# Substitutions in a minibinder against a bacterial acyl-CoA thioesterase

The target is a bacterial acyl-CoA thioesterase, an enzyme that hydrolyzes thioesters of coenzyme A. Its binding site centers on a β-strand and the loop that follows.

Target sequence: MAGSVETYRGVAYPWLCDSMGHMNTQFYAMLFDGAGFHFLAMIAPYSELAPRRLGWADVRQTTEYKHEVRGGSLLVITTRLLKVGTSSVTYLHEMRNAESGVLHSTSELVTVLFDLDARKAAPLDAAARARASTLLA

Starting binder, a 73-residue minibinder: GINYIQISLFSPSPLPREEFRRRADEALEYLEERLSPEEFRRVAEKFKREAREMFEKYGDKITHFNFTFRRAV

Predicted starting complex, target first:
Amino acid sequence: MAGSVETYRGVAYPWLCDSMGHMNTQFYAMLFDGAGFHFLAMIAPYSELAPRRLGWADVRQTTEYKHEVRGGSLLVITTRLLKVGTSSVTYLHEMRNAESGVLHSTSELVTVLFDLDARKAAPLDAAARARASTLLA
Amino acid sequence: GINYIQISLFSPSPLPREEFRRRADEALEYLEERLSPEEFRRVAEKFKREAREMFEKYGDKITHFNFTFRRAV
């Protein structure tokens, strides 16, 4: 699918799971967070933002938990860009079992570029918008 | 399988009530596109009730709001 990129691949290790052998929801959040860092860097990496005193700030995250992840599962997260606003990007993570294809969970985020000194949203620059346009679903 | 939805709204600084309402409305639009009309009505009712309770307790100092909904079997 155009604009969809792999942002995580790994294993649901036993120590991420509860006594029934299912991955705890806090670790779904951890994996989505890492996927988000990788995805946002494709639009505007921190190496470009930090000198300008800019950063990414999440403003909404909506997560659906569809099928439990069992310990030992092989996981993949793919991410696609849904929308580019003046200061924001909206993107969707999908966590699937790498072997069966079962969709375990989805997480949609709205994230804004944030001016750390002014403490408010900052507009995406032309470079960020150009990169985002190549990822737009 | 499980069927569980979590919505989190965040702000680096406290949000005015009207800005929070706008973000909450956007989240509800997301849910309306994905849920049946009956399920959405129940979820929206619960969401709005919990948001009101949060503001009654903490006022306009809110920087985070979490909402969870589990679908019936």

The target strand runs from Ala57 to Tyr65 and the loop from Lys66 to Glu68, with Thr25, Tyr28, Glu108, Phe114 and Arg119 nearby. The binder's first strand pairs with the target strand through backbone hydrogen bonds, and its first helix lies alongside.

All structures and effects here are computed, with predicted complexes judged at their interface, and none is measured. Each design is built on and compared with the best so far, called the reference. Substitutions always refer to the binder.

## p.Ile7Leu/p.Arg23Phe

The design p.Ile7Leu/p.Arg23Phe scores about level with the starting binder, which remains the reference. In the binder strand, Leu7 rests against target Thr62, which isoleucine only grazed. In the helix, Phe23 lies against target Arg60, whereas arginine met Val59. Binder Glu26 gains a salt bridge to target Arg60, but binder Leu9 loses its contact there, so gains and losses may cancel.

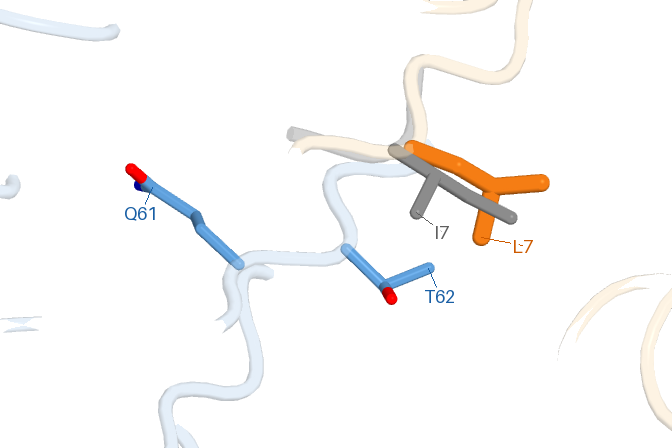
The p.Ile7Leu substitution beside target Gln61 and Thr62, with the old side chain gray, the new one orange and target residues blue. Here and below, any dashes link polar atoms that lie close in one sampled model; the discussion ignores those that don't recur across predictions.

## p.Ile2Gly/p.Leu9Ser

The predicted effect of p.Ile2Gly/p.Leu9Ser is negative, and neither substitution is kept. Ile2, in the binder's N-terminal loop, lay against target Tyr65, His67 and Glu68; glycine offers only a backbone hydrogen bond to Glu68. In the strand, Ser9 trades leucine's contact with target Arg60 for a hydrogen bond to the Val59 backbone. The new bonds apparently cannot replace the lost nonpolar surface.

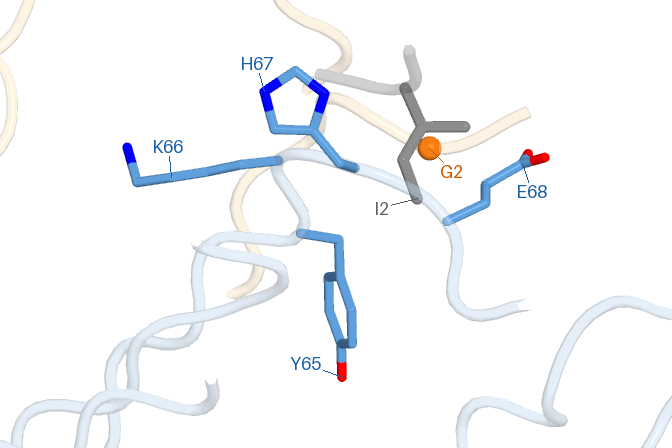
The p.Ile2Gly substitution with target Tyr65, Lys66, His67 and Glu68.

## p.Ile2Met/p.Arg23Asp

With p.Ile2Met/p.Arg23Asp, binding is predicted to improve, and this design becomes the reference. Met2 covers the same target residues as isoleucine, perhaps fitting them better with its flexible chain. Asp23 gives up the contact with target Val59 and only brushes Arg60, though it removes a positive charge near that arginine. Binder Tyr30 also gains contact and a hydrogen bond with target Glu64. Either substitution could be responsible.

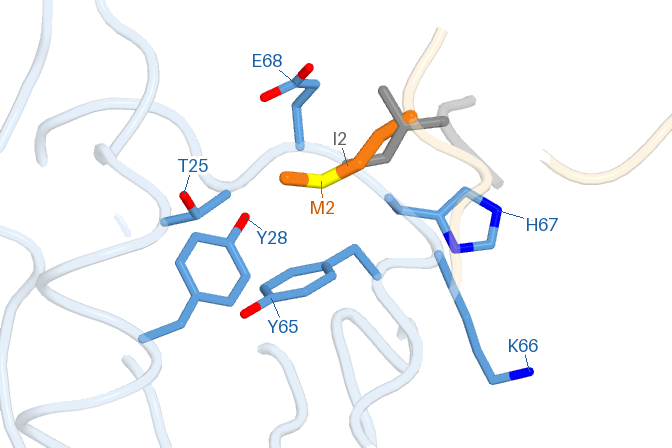
The p.Ile2Met substitution with target Thr25, Tyr28 and Tyr65 through Glu68.

## p.Met2Gln/p.Tyr30Lys

The design p.Met2Gln/p.Tyr30Lys scores below the reference and is dropped. Gln2 hydrogen-bonds to target Tyr28 and Glu68 but loses His67. In the helix, Tyr30 lay across target Thr62, Glu64 and Glu108 and hydrogen-bonded to Glu64, whereas lysine hardly reaches Arg60 and Glu108. Losing the broad aromatic contact is a plausible cost, although the change at position 2 may contribute.

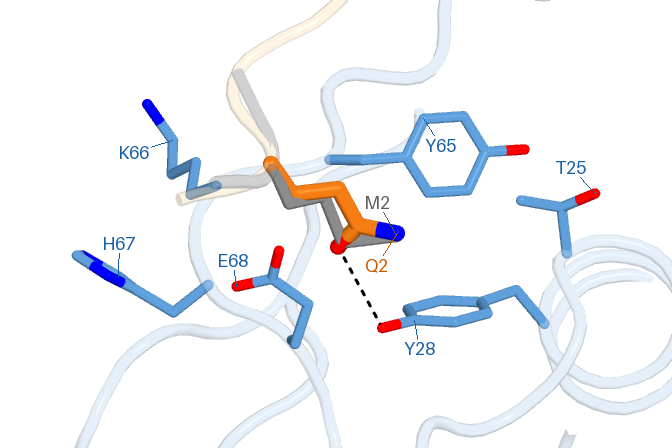
The p.Met2Gln substitution with target Thr25, Tyr28 and Tyr65 through Glu68.

## p.Gln6Asn/p.Ser13Val

The pair p.Gln6Asn/p.Ser13Val is predicted to stabilize the complex and is carried into the new reference. The shorter Asn6 keeps the strand's backbone pairing with target Thr63 but loses glutamine's hydrogen bond to Tyr65. In the loop after the strand, Ser13 had no lasting partner, while Val13 leans on target Arg119. Arginine has a hydrocarbon stem that can accept a nonpolar neighbor, which may explain the gain.

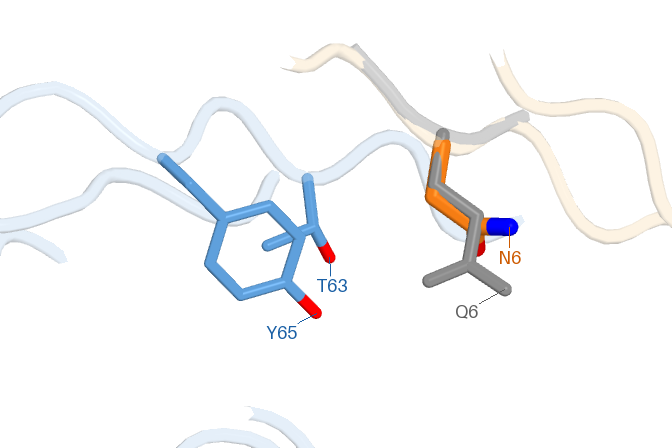
The p.Gln6Asn substitution with target Thr63 and Tyr65.

## p.Leu9Asp/p.Phe10Leu

A large predicted loss follows p.Leu9Asp/p.Phe10Leu, so the reference stands. Leu9 sat against target Arg60, and Phe10 against Asp58 and Val59. The variant cannot be placed on the target with confidence, leaving its contacts unknown. Aspartate might seem a natural partner for arginine, but it favors β-strands poorly and removes nonpolar surface, which could unsettle the pairing.

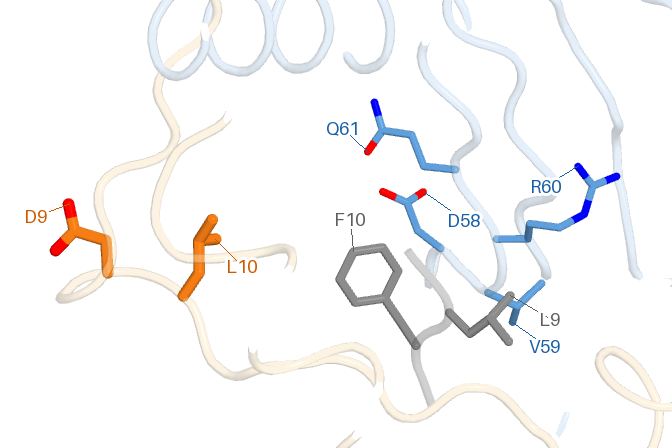
The p.Leu9Asp/p.Phe10Leu variant laid onto the earlier design's pose, with target Asp58 through Gln61.

## p.Ile7Val/p.Pro12Gln

The design p.Ile7Val/p.Pro12Gln makes no appreciable predicted difference and is not adopted. The smaller Val7 only skims target Gln61 and Thr62, where isoleucine was seated on Thr62. In the loop, Gln12 preserves proline's contacts with target Ala57 and Phe114 and adds a hydrogen bond to Arg119 involving the backbone. Both changes may be mild, or they may offset each other.

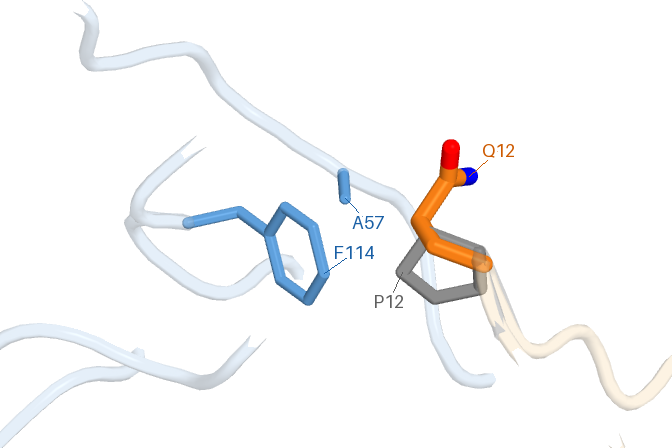
The p.Pro12Gln substitution with target Ala57 and Phe114.

## p.Pro12Gln/p.Arg71Glu

The combination p.Pro12Gln/p.Arg71Glu is predicted to impair binding severely and is discarded. Gln12 again meets target Ala57 and Phe114. Near the binder's C-terminus, Glu71 loses the salt bridge that arginine made with target Glu64. Binder Met2 also loses target His67, and binder Asn3 its backbone bond to target Tyr65. Since Gln12 was tolerated in the previous design, the charge reversal near Glu64 is the likelier cause.

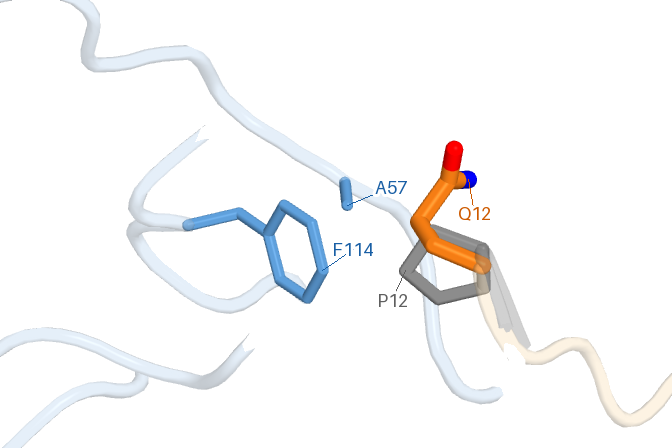
The p.Pro12Gln substitution in this design, with target Ala57 and Phe114.

## p.Gly1Trp/p.Met2Thr

For p.Gly1Trp/p.Met2Thr the predicted effect is neutral, leaving the reference unchanged. Met2, which in the current reference spans target Tyr28, Tyr65, His67 and Glu68, gives way to a threonine with only glancing contacts. Trp1 settles against target Thr25 and Tyr65 and makes a backbone hydrogen bond to Glu68, which glycine scarcely reached. The large ring may supply the coverage that position 2 surrenders.

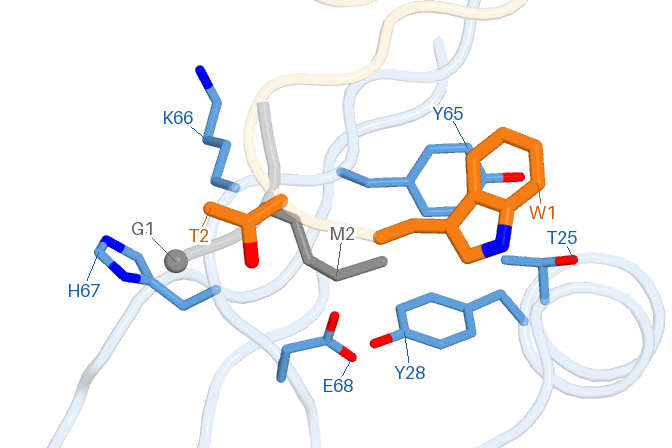
The p.Gly1Trp/p.Met2Thr substitutions with target Thr25, Tyr28 and Tyr65 through Glu68.

## p.Ser8Lys/p.Pro12Ile

The design p.Ser8Lys/p.Pro12Ile is predicted to destabilize the complex and is set aside. Lys8 retains serine's backbone pairing with target Gln61, and Ile12 touches target Ala57 and Phe114 as proline did. The contacts do not explain the loss.

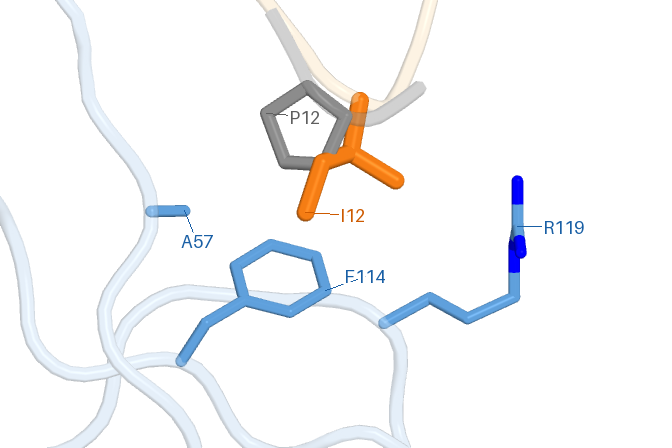
The p.Pro12Ile substitution with target Ala57, Phe114 and Arg119.

## p.Phe10His/p.Pro12Val

With p.Phe10His/p.Pro12Val, the design scores far below the reference, which is retained. His10 keeps the backbone bond to target Val59 but loses phenylalanine's packing against Asp58 and Val59. Val12 holds target Phe114 and gains a backbone hydrogen bond to Arg119, but lets go of Ala57. Binder Tyr30 also loses its bond to target Glu64. A more polar ring may suit position 10 poorly, though both substitutions reduce packing.

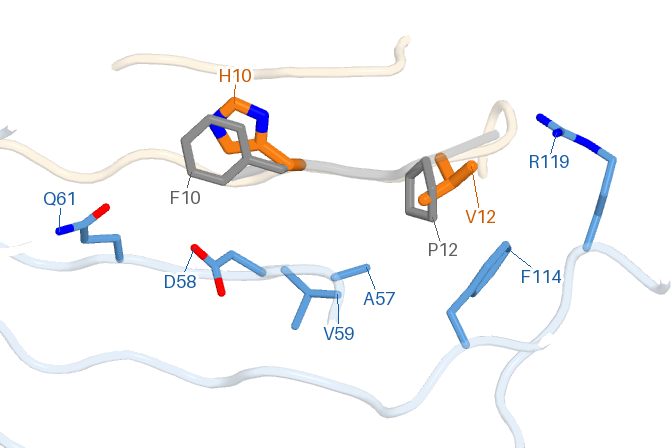
The p.Phe10His/p.Pro12Val substitutions with target Ala57, Asp58, Val59, Gln61, Phe114 and Arg119.

## p.Tyr4Glu/p.Phe10Tyr

The predicted effect of p.Tyr4Glu/p.Phe10Tyr is strongly negative, and the pair is not kept. Both strand positions retain their partners: target Tyr65 for Glu4, and target Asp58 and Val59 for Tyr10. Binder Ala27 and Leu31 gain contacts, but binder Ile5, Tyr30 and Arg34 all lose interactions with target Glu64, including the Arg34 salt bridge. The added charge or hydroxyl may shift the binder away from that glutamate.

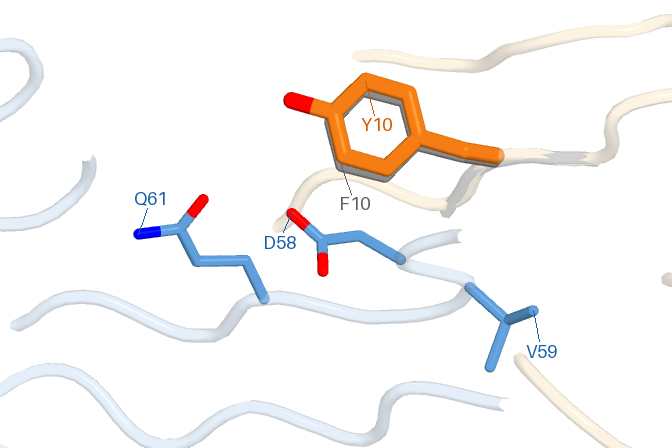
The p.Phe10Tyr substitution with target Asp58, Val59 and Gln61.

## p.Phe10Met/p.Arg34Pro

The design p.Phe10Met/p.Arg34Pro is predicted to destabilize the complex greatly and goes no further. Its placement is too uncertain to assign contacts. In the reference, Phe10 covers target Asp58 and Val59, and Arg34 forms a salt bridge from the helix to target Glu64. Proline cannot form that bridge and tends to break helices, making it the chemically likelier cause.

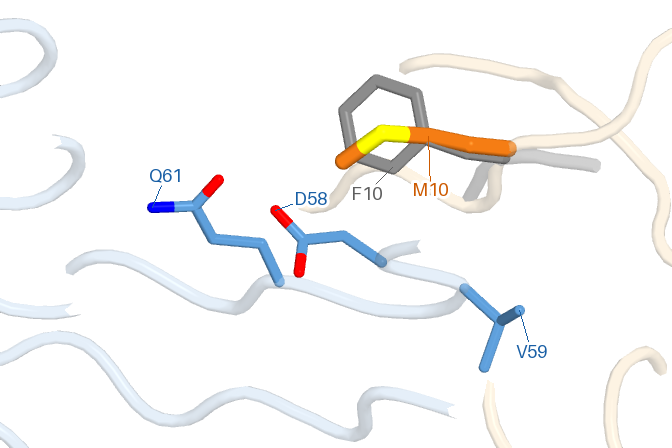
The p.Phe10Met substitution with target Asp58, Val59 and Gln61.

## p.Leu9Ala/p.Phe10Tyr

The pair p.Leu9Ala/p.Phe10Tyr brings a large predicted loss and is rejected. Ala9 is too short to keep leucine's hold on target Arg60, and Tyr10 retains target Val59 but not Asp58. Binder Pro12 loses target Ala57, while binder Ile5 and Tyr30 again lose interactions with target Glu64. Both designs with Tyr10 fare badly, which casts suspicion on the hydroxyl, although neither isolates it.

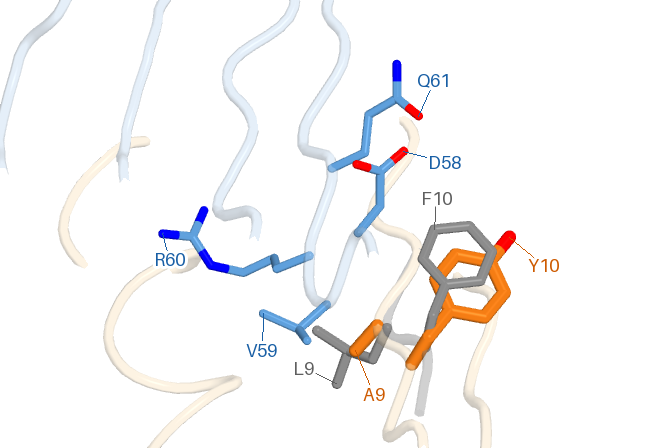
The p.Leu9Ala/p.Phe10Tyr substitutions with target Asp58 through Gln61.

## p.Phe10Leu/p.Glu26Gln

The design p.Phe10Leu/p.Glu26Gln scores on a par with the reference and does not replace it. Leu10 reproduces phenylalanine's contacts with target Asp58 and Val59, and helix position 26 stays at the fringe of target Arg60. Position 10 therefore seems not to need a ring. This also points to Asp9 as the main problem in p.Leu9Asp/p.Phe10Leu.

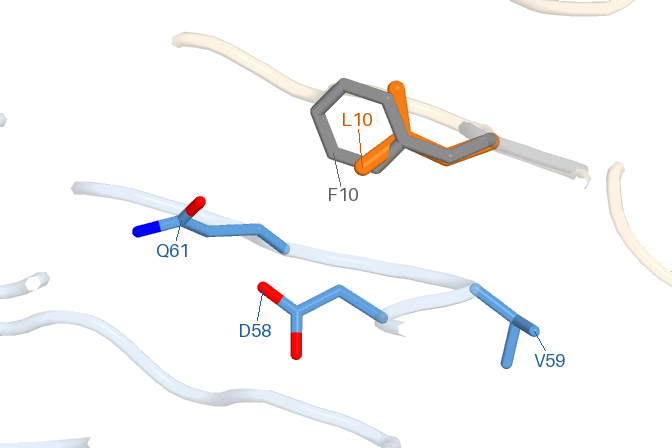
The p.Phe10Leu substitution with target Asp58, Val59 and Gln61.

## p.Met2Ile/p.Val13Ile

Binding is predicted to be impaired by p.Met2Ile/p.Val13Ile, so Met2 and Val13 stay. Ile2 gains contact and a backbone bond with target Lys66 but loses Tyr28, while Ile13 meets target Arg119 as valine did. Methionine's longer reach may matter, consistent with the earlier gain that included it, but extra bulk at position 13 could also contribute.

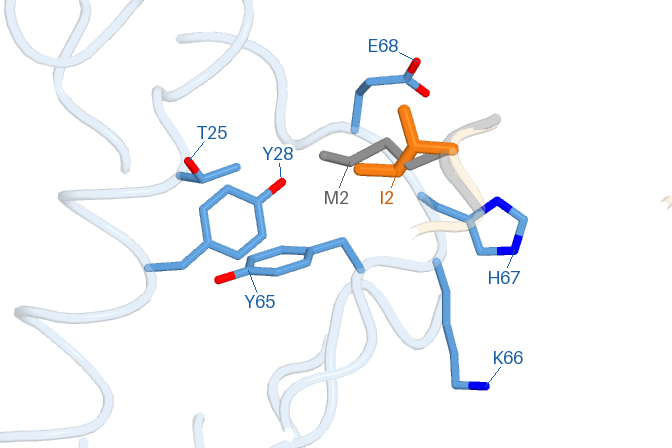
The p.Met2Ile substitution with target Thr25, Tyr28 and Tyr65 through Glu68.

## p.Phe10Met/p.Asp23Met

The design p.Phe10Met/p.Asp23Met yields a predicted gain and becomes the reference. Met10 keeps target Asp58 and Val59 and extends to Arg60. From the helix, Met23 rests on target Val59, whereas aspartate only grazed Arg60. These flexible nonpolar chains may enclose Val59 more fully, though their contributions cannot be separated. The result also implicates Pro34 in the earlier loss with Met10.

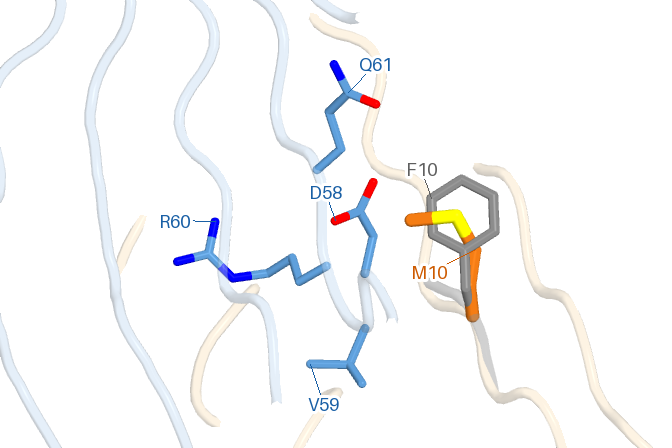
The p.Phe10Met substitution with target Asp58 through Gln61.

## p.Asn6Gln/p.Glu45Arg

The predicted effect of p.Asn6Gln/p.Glu45Arg is negligible, and the reference stays. Gln6 keeps the backbone pairing with target Thr63 and restores the hydrogen bond to Tyr65. Position 45, in the second helix, has no lasting target contact with either side chain. The apparent indifference at position 6 suggests that Val13 drove the gain from p.Gln6Asn/p.Ser13Val.

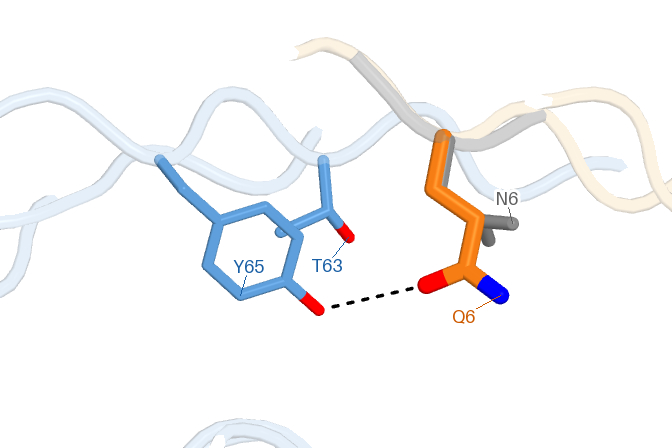
The p.Asn6Gln substitution with target Thr63 and Tyr65.

## The final design

The best design carries p.Ile2Met/p.Gln6Asn/p.Phe10Met/p.Ser13Val/p.Arg23Met. It scores far above the starting binder, and its interface is predicted with confidence.

Final sequence: GMNYINISLMSPVPLPREEFRRMADEALEYLEERLSPEEFRRVAEKFKREAREMFEKYGDKITHFNFTFRRAV

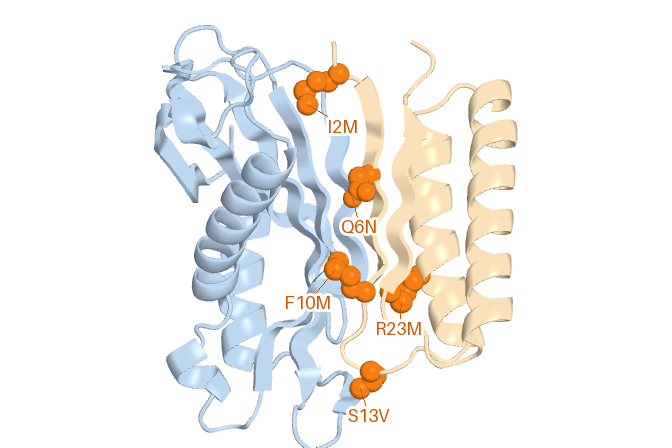
The whole final complex, with the target pale blue, the binder pale orange and side chains that differ from the start as orange spheres.

## What this target wants from a binder

The predictions favor a binder strand that pairs with the backbone of target Val59, Gln61, Thr63 and Tyr65, with nonpolar side chains at both ends. At one end, binder Met2 covers target Tyr28, Tyr65, His67 and Glu68, a role that Trp1 may partly take over. At the other, they favor Leu9 against target Arg60, methionine at position 10 (with phenylalanine or leucine also workable) and Met23 against target Val59. Binder Pro12 meets target Ala57 and Phe114, and binder Val13 meets target Arg119.

In the middle, the predictions favor polar partners for target Glu64: salt bridges from binder Arg34 and Arg71, and a hydrogen bond from binder Tyr30, whose ring also covers target Thr62 and Glu108. Binder positions 6, 7 and 26 appear to accept conservative changes.

The predictions disfavor small or acidic residues at binder position 9, histidine or tyrosine at 10, lysine at 30, proline at 34, and glutamate at 4 or 71. Because every substitution was tested with a partner, these preferences remain inferences. Overall, the modelled gains accompany nonpolar coverage with the interactions around target Glu64 intact, while extra hydrogen bonds alone offer little.